# Minibinder edits against an archaeal glycosyltransferase

The target is a glycosyltransferase from Archaea.

Target sequence: MRKKDKIIAVIPAYNEEKTIKKVIKETSKYVDEIIVVNDGSKDATLKEVSETNAITVSHIVNMGLGFTLATGCEAAIKRGASIIIHVDGDGQHSSTEIPKLVKALVDNGLDIVFGSRPQDKTMPFVKRLGNETIYQMSKFMFKIDVKDTQTGFRCFRANVYDKIKWKSSRYAVASEIVKNVGINKLKYKEVEVKTIYLDNYKGTTIIDGAKIGFDMILWRLGIC

Starting binder sequence: KDKNIEVYAPVDPDNIKEQLKLMVKQVKELVKNVKGFDKEEVFKKIDKLVEEFDDDDDDDDDDLYFEYDEDDHSVSLTYKDNILTIEITFYN

Structure prediction before any mutation:
């Protein structure tokens, strides 16, 4: 079934020394190739990656998540990917869910599948309200119904990369991808996946959430 | 079989030689576990090329470029869209 599709995982890494090696090892079970993009890490991330068989692309300075994912996607396309999977380097996603995302993509003829995190009951109320606000903004402004707009776990056809690609260099990338799927009317699905919550939340801060909300207003007004 | 490594830097025109040295340092880290090659000789050659790089060569070419290809490895340095790239491949 999968023999016709080359599946390449793109794993962005910035200061993930504790988790990146395990994420690579577990992801390797479900994909044809792994591209790790080191984004100017200051810790031992690069050393840990060098001990694996992952294809490695390295930025000598931190250029931001958006640039990091773009570098990885362009490398994956150059290597002949037909399906690209974004997997976070922090170990919050179970790589055992990758077949579920791929199956949803292929069986339903979709352009992109988002791996939705279940609601974290331990998440502070302010963050939950912020996430709900961003979701409602995306639904209203861009006509896309993706509840977890901030997910980094995505599976998509390589040939739609040009329609989802983003200009954001930092944390607005996830929301910008969701916006682009909506405005380009791509075929999508959101699929719930297991999430491993670590002691500290990683991801959008309250300040970053406010910046994303502002960017969505600018996107709706046509300024960006 | 083949081991391919790419290291990228946004160009800093005032510090290109220092950037190249940092990029080579990252290449060295990324290939430290590659076996079957005289890495010391490979990097001696790369380090020499970096030291001989002339930042004053601005003769209208945006492609900052050296490359060489040996029986067991290849190295290139390219410049495109304000990004420096060092690529090294060890052939198996």
């Amino acid at each position: 079934m999968r023999k016709k599709d080359k599946i390449i995982a793109v794993i962005p890494a910035y200061n993930e020394e504790k988790t990146i090696k395990k994420v690579i090892k577990e992801t390797s079970k479900y994909v044809d190739e792994i591209i790790v993009v080191n984004d100017g890490s200051k810790d031992a991330t690069l050393k840990e990656v060098s001990e694996t068989n992952a294809i490695t692309v390295s930025h000598i300075v931190n250029m931001g998540l958006g640039f990091t994912l773009a570098t990885g996607c362009e490398a994956a396309i150059k290597r002949g990917a037909s399906i690209i999977i974004h997997v976070d380097g922090d170990g919050q996603h179970s790589s055992t869910e990758i077949p579920k995302l791929v199956k949803a993509l292929v069986d339903n003829g979709l352009d992109i599948v988002f791996g939705s995190r279940p609601q974290d009951k331990t998440m502070p109320f302010v963050k939950r309200l912020g996430n709900e606000t961003i979701y409602q903004m995306s639904k209203f402004m861009f006509k896309i119904d993706v509840k977890d707009t901030q997910t980094g776990f995505r599976c998509f056809r390589a040939n739609v990369y040009d329609k989802i690609k983003w200009k954001s260099s930092r944390y607005a990338v996830a929301s910008e991808i969701v916006k682009n799927v909506g405005i380009n009317k791509l075929k999508y699905k959101e699929v719930e996946v297991k999430t491993i919550y670590l002691d500290n939340y990683k991801g959008t801060t309250i300040i970053d959430g406010a910046k994303i909300g502002f960017d969505m207003i600018l996107w709706r007004l046509g300024i960006c | 079989k083949d081991k391919n490594i790419e290291v990228y830097a946004p160009v800093d025109p005032d510090n290109i030689k220092e950037q190249l040295k940092l990029m080579v340092k990252q290449v060295k880290e990324l290939v430290k576990n590659v076996k079957g090659f005289d890495k010391e000789e490979v990097f001696k050659k790369i380090d020499k090329l970096v030291e001989e790089f002339d930042d004053d060569d601005d003769d209208d070419d945006d492609d900052l470029y050296f490359e060489y290809d040996e029986d067991d490895h290849s190295v290139s340095l390219t410049y495109k869209d304000n990004i420096l790239t060092i690529e090294i491949t060890f052939y198996n």

All structures and binding outcomes here come from prediction, and none is measured.

## The first strand and first helix

Candidate 1 changes binder valine 7 to isoleucine and glutamine 26 to glutamate in the starting design, the initial incumbent. Val7 grazes target Ser58 and Ile60, while Gln26 packs against target Leu46 and Ile60 and hydrogen-bonds to Ser58. The pair is predicted to weaken binding greatly, and no reliable complex emerges. A charge between hydrophobic side chains may be costly, although the extra bulk at position 7 could also matter.

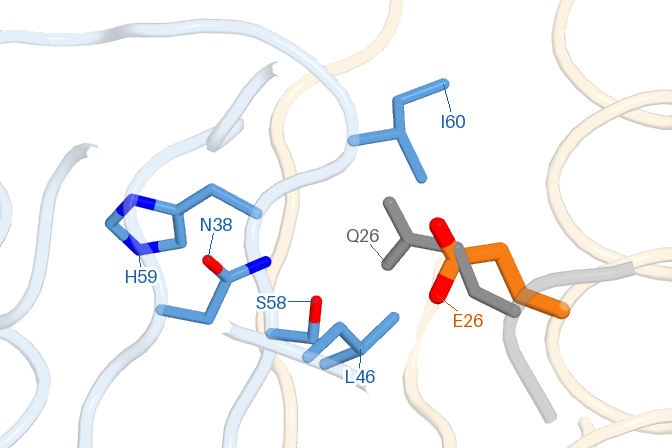
Glutamine 26 to glutamate, overlaid on the earlier pose near target Leu46, Ser58 and Ile60, with the old side chain gray, the new one orange and target residues blue. Throughout, dashed lines are the polar contacts of just the one model drawn; only those that persist from model to model count as bonds in the text.

Candidate 2 changes binder asparagine 4 to valine and histidine 73 to tyrosine. Neither original residue touches the target consistently. The edits are expected to help, and both are carried forward. Val4 packs against target Ile55 and forms a backbone hydrogen bond with Thr56, whereas Tyr73 makes no lasting contact. Some contacts elsewhere disappear, including a salt bridge from binder Glu6 to target Lys78. Valine favors strands and plausibly extends the pairing between the proteins, but its effect is not isolated.

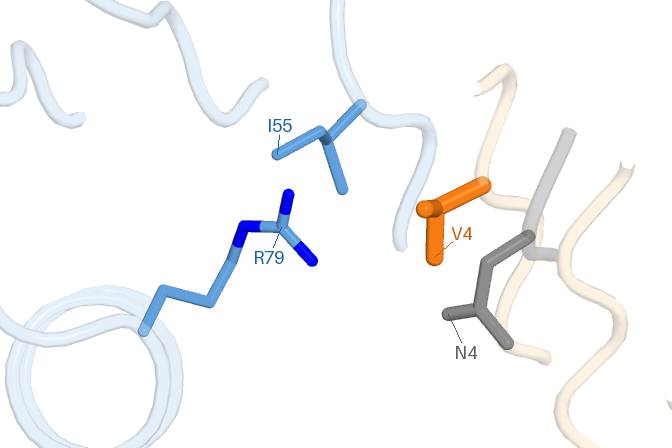
Asparagine 4 to valine, with target Ile55 and Arg79.

Candidate 3 changes binder glutamate 6 to isoleucine and asparagine 33 to alanine. Glu6 rests on target Val57 and makes backbone hydrogen bonds with Thr56 and Ser58; Asn33 hydrogen-bonds to target Ser50. Predicted binding strengthens, making this the incumbent. Ile6 keeps the same partners, Ala33 only brushes Ser50, and binder Val7 and Gln26 settle against target Ile60. Isoleucine probably suits the nonpolar Val57 better than glutamate does, though either edit could contribute.

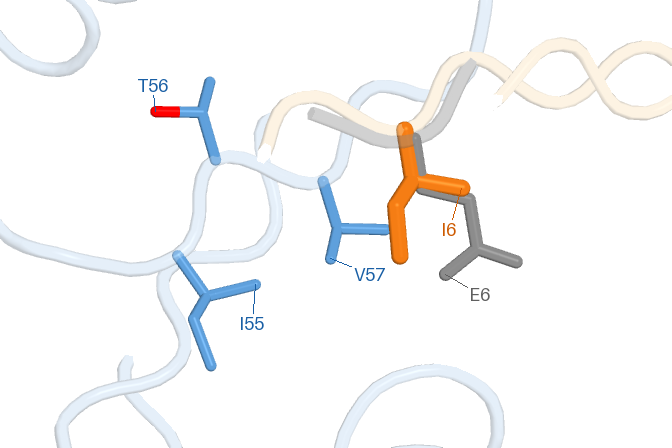
Glutamate 6 to isoleucine, with target Ile55, Thr56 and Val57.

## Around target Ile60 and the adjoining strand

Candidate 4 changes binder leucine 22 to phenylalanine and methionine 23 to glutamine. Leu22 lightly touches target Ile60, and Met23 packs against it. The combination is expected to hurt considerably. The contacts persist and so do not explain the loss. An aromatic ring may fit poorly here, or a polar amide may be an inferior cover for isoleucine.

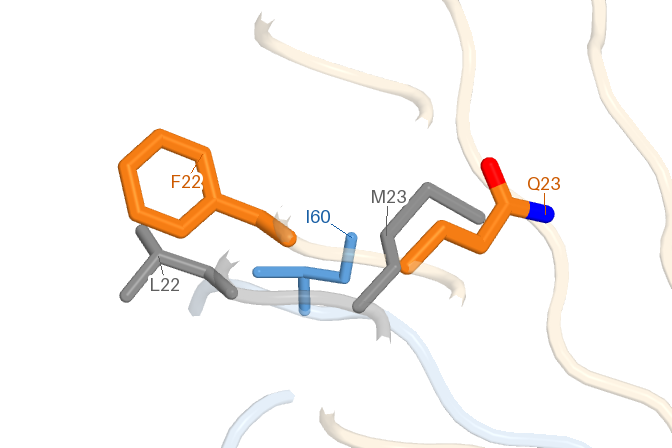
Leucine 22 to phenylalanine and methionine 23 to glutamine, beside target Ile60.

Candidate 5 changes binder tyrosine 8 to isoleucine. Tyr8 lies against target Val57, His59 and Thr71, with backbone hydrogen bonds to Ser58 and Ile60. This single edit is predicted to strengthen binding and joins the incumbent. Ile8 keeps the backbone bonds but packs only against His59. Since the side chain touches less, the benefit may come from its compact, beta-branched shape, which supports an extended strand.

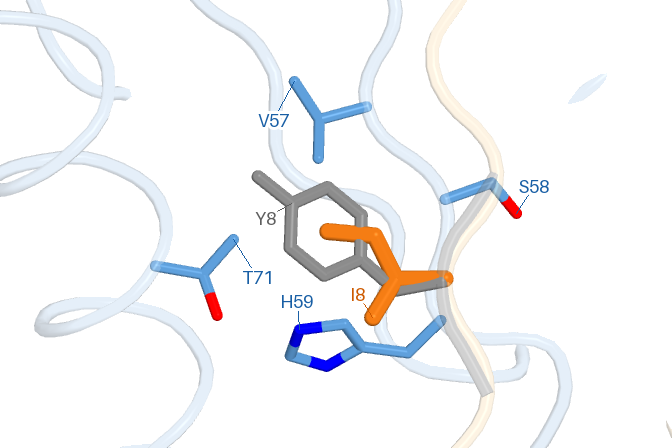
Tyrosine 8 to isoleucine, with target Val57, Ser58, His59 and Thr71.

Candidate 6 changes binder proline 10 to lysine and glutamine 19 to glutamate. Pro10 sits against target Val61 and Met63, while Gln19 has no regular partner on the target. The edits are expected to hurt and are dropped. Lys10 retains Met63 but loses Val61, and Glu19 makes no stable contact. A rigid, nonpolar ring probably suits this hydrophobic patch better than a flexible, charged chain.

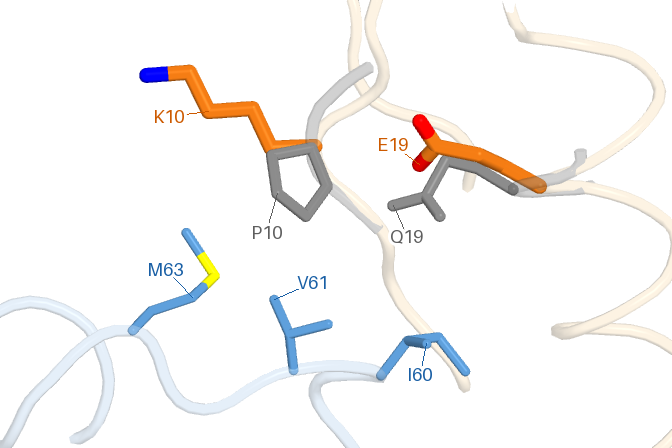
Proline 10 to lysine and glutamine 19 to glutamate, with target Ile60, Val61 and Met63.

## The helix face and the paired strands

Candidate 7 changes binder glutamine 19 to valine and leucine 30 to arginine. Gln19 lacks a consistent target contact, and Leu30 packs against target Leu46. Predicted binding weakens sharply. Val19 gains no partner. Arg30 keeps Leu46 and reaches target Thr56, hydrogen-bonding to its backbone, while binder Val4 loses its own bond to that residue. Arginine may therefore compete with the strand pairing.

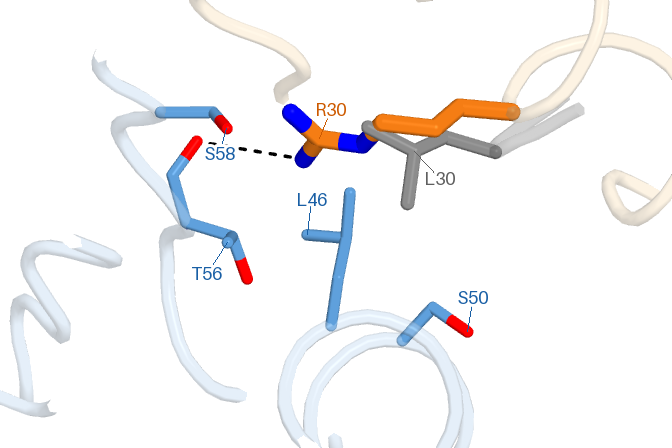
Leucine 30 to arginine, with target Leu46, Ser50, Thr56 and Ser58.

Candidate 8 changes binder isoleucine 6 to leucine and isoleucine 8 to lysine. The isoleucines pack against target Val57 and His59, respectively, and both pair with the target backbone. Together the edits are expected to hurt badly. The backbone bonds survive and Leu6 still meets Val57, but Lys8 trades His59 for target Thr71. Losing beta-branching at both positions, or adding charge at position 8, could account for the result.

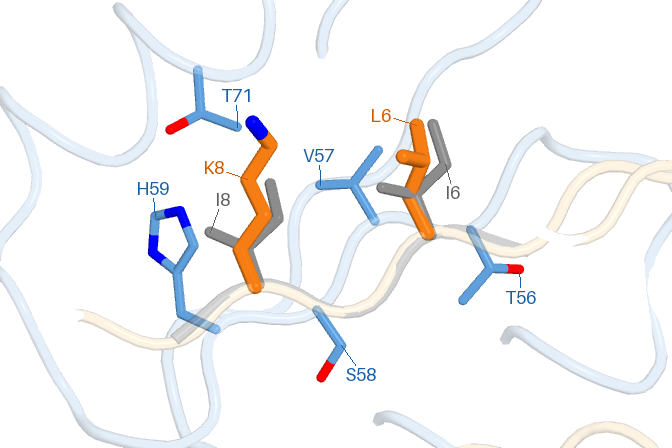
Isoleucine 6 to leucine and isoleucine 8 to lysine, along target Thr56 to His59 and near Thr71.

## The chain ends and nearby helix contacts

Candidate 9 changes binder lysine 3 to methionine and glutamine 26 to serine. Lys3 hydrogen-bonds to the backbone of target Ser50 and Thr52, and Gln26 spans target Leu46, Ser58 and Ile60. A large loss of binding is predicted, with no dependable placement of the binder. Methionine lacks lysine's hydrogen-bond donor, and serine is probably too short to replace glutamine; either loss might suffice.

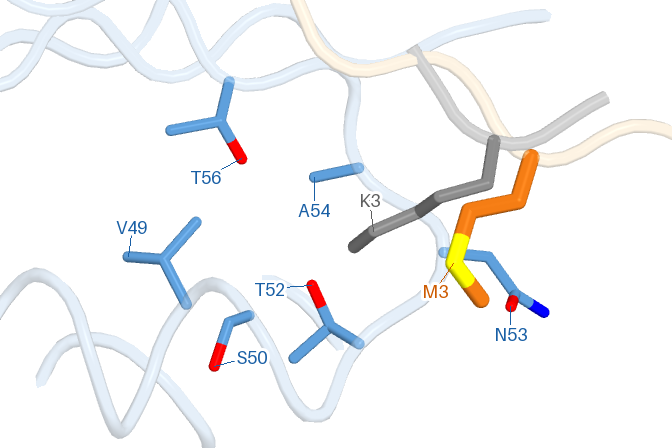
Lysine 3 to methionine, with target Val49, Ser50, Thr52 and Ala54.

Candidate 10 changes binder asparagine 92 to glutamine, at a terminal position without steady target contact. Predicted binding is essentially unchanged, and the incumbent stays. Gln92 also finds no partner, so a similar amide presumably makes little difference.

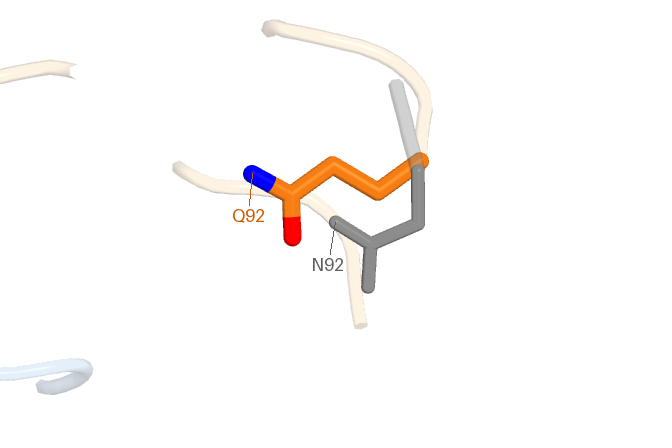
Asparagine 92 to glutamine, with no target residue near enough to draw.

Candidate 11 changes binder lysine 3 to arginine and leucine 30 to alanine. Lys3 bonds to the backbone of target Ser50 and Thr52, and Leu30 covers target Leu46. The pair is predicted to weaken binding. Arg3 adds hydrogen bonds to target Val49, Ala54 and Thr56, but Ala30 scarcely reaches Leu46. Binder Ile8 also leaves target His59, and Pro10 leaves Val61. Lost packing may outweigh the new polar contacts, and arginine's effect alone remains unknown.

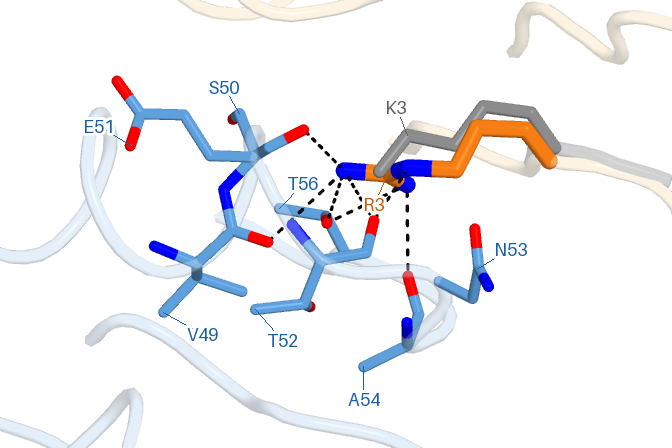
Lysine 3 to arginine, with target Val49 through Ala54 and Thr56.

## Side chains facing target Ile60

Candidate 12 changes binder leucine 22 to tryptophan. In the incumbent, Leu22 packs against target Ile60. This edit alone is expected to hurt severely. Trp22 holds no stable target contact, and binder Pro10 loses target Val61. The large ring probably cannot fit where leucine does, an interpretation consistent with the phenylalanine in candidate 4.

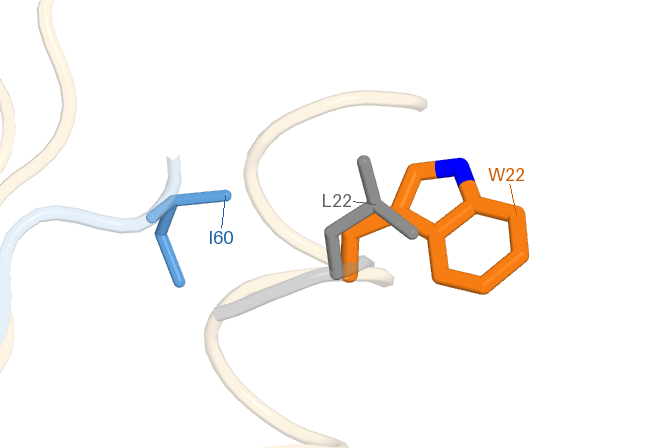
Leucine 22 to tryptophan, beside target Ile60.

Candidate 13 changes binder valine 7 to asparagine and glutamine 19 to serine. Val7 packs against target Ile60, whereas Gln19 has no persistent contact. Binding is predicted to weaken greatly, and the binder's position becomes uncertain. Asparagine is polar and a poor strand former, making it the likelier cause. However, every candidate that alters Gln19 fares worse, so an indirect role for that residue remains possible.

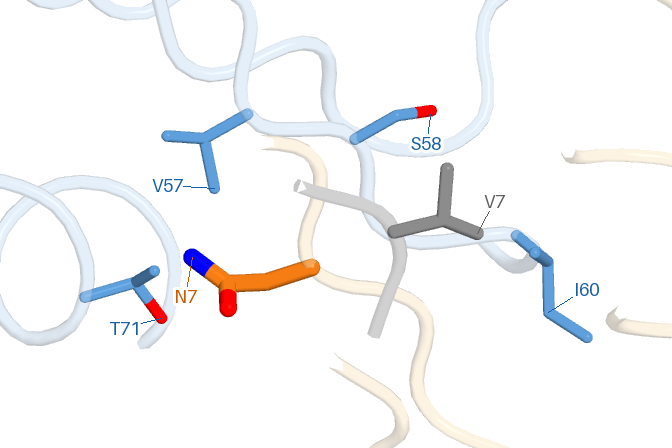
Valine 7 to asparagine, overlaid on the earlier pose with target Val57, Ser58, Ile60 and Thr71.

## The binder strand and its helical neighbors

Candidate 14 changes binder isoleucine 6 to alanine and isoleucine 8 to leucine, replacing the side chains on target Val57 and His59. The edits are expected to hurt. Backbone pairing holds and Ala6 still touches Val57, but Leu8 loses His59. Both replacements are nonpolar, which suggests that size and branching matter as well as hydrophobicity.

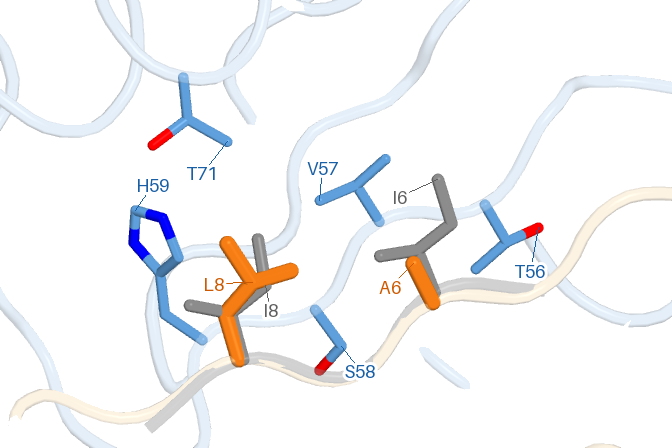
Isoleucine 6 to alanine and isoleucine 8 to leucine, along target Thr56 to His59 and near Thr71.

Candidate 15 changes binder isoleucine 8 to glutamate and glutamine 26 to asparagine. Ile8 packs against target His59 and pairs with Ser58 and Ile60; Gln26 contacts target Leu46, Ser58 and Ile60. Predicted binding falls steeply. Glu8 retains only the backbone bond to Ser58, Asn26 merely skims Ile60, and binder Pro10 loses target Val61. The charged strand residue and the shorter amide may each loosen the interface.

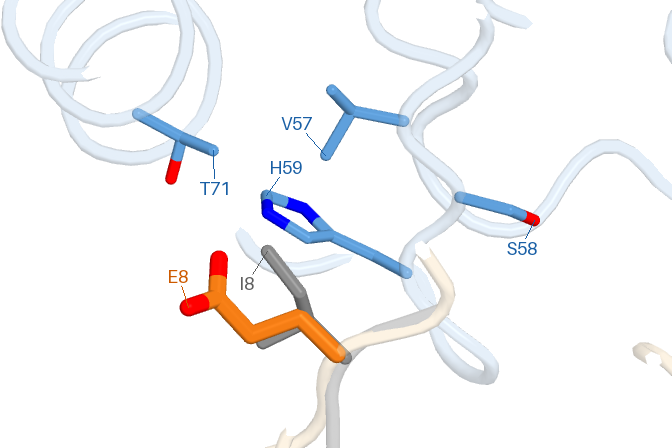
Isoleucine 8 to glutamate, with target Val57, Ser58, His59 and Thr71.

Candidate 16 changes binder lysine 3 to glutamate and leucine 30 to glycine. Lys3 bonds to the backbone of target Ser50 and Thr52, and Leu30 rests on target Leu46. The pair is predicted to weaken binding drastically, leaving no credible bound arrangement. Glutamate cannot donate hydrogen bonds to backbone carbonyls, while glycine removes the packing side chain and may destabilize the helix.

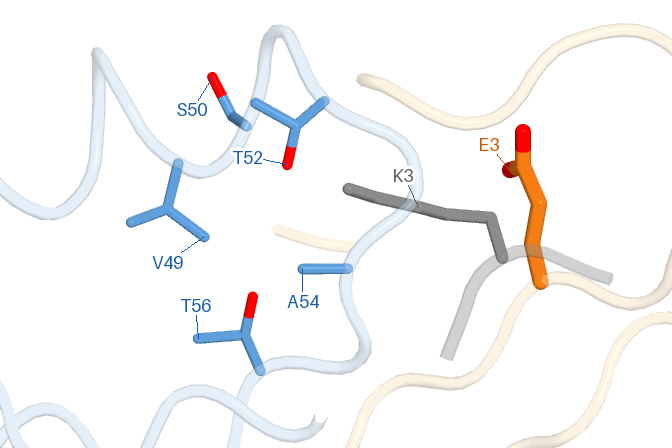
Lysine 3 to glutamate, with target Val49, Ser50, Thr52, Ala54 and Thr56.

## What the predictions favor

The best design is candidate 5, predicted to bind far better than the start, with a confidently modelled interface. It carries Val4, Ile6, Ile8, Ala33 and Tyr73.

Final binder sequence: KDKVIIVIAPVDPDNIKEQLKLMVKQVKELVKAVKGFDKEEVFKKIDKLVEEFDDDDDDDDDDLYFEYDEDDYSVSLTYKDNILTIEITFYN

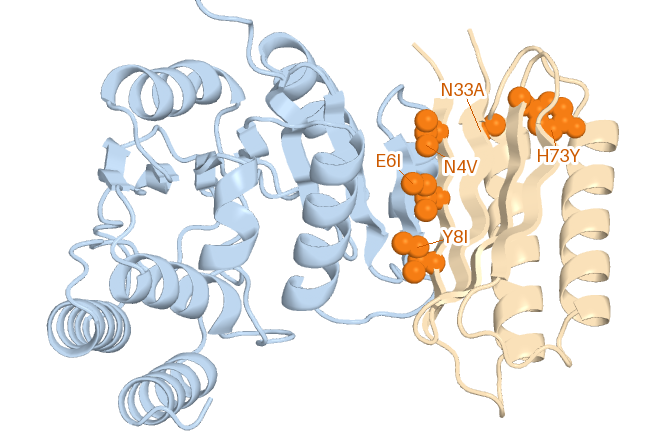
The final complex, with the target pale blue, the binder pale orange and side chains that differ from the start as orange spheres.

The predictions favor a binder strand paired with the backbone of target Thr56, Ser58 and Ile60. Beta-branched, nonpolar residues suit binder positions 4, 6 and 8, facing target Ile55, Val57 and His59. At the ends of this strand, the favored design keeps Lys3 to hydrogen-bond with the backbone of target Ser50 and Thr52, and Pro10 to cover target Val61 and Met63.

Small to medium nonpolar side chains, binder Val7, Ala9, Leu22 and Met23, surround target Ile60. Binder Gln26 supplies a neutral amide long enough to reach target Ser58, and Leu30 packs against target Leu46.

The predictions disfavor aromatic bulk at binder position 22, charge at 8, 10, 26 or 30, polar replacements at 7 or 23, shorter side chains at 26 or 30, and loss of the hydrogen-bond donor at 3. Apart from tryptophan at 22, these cautions rest on paired edits and remain inferences.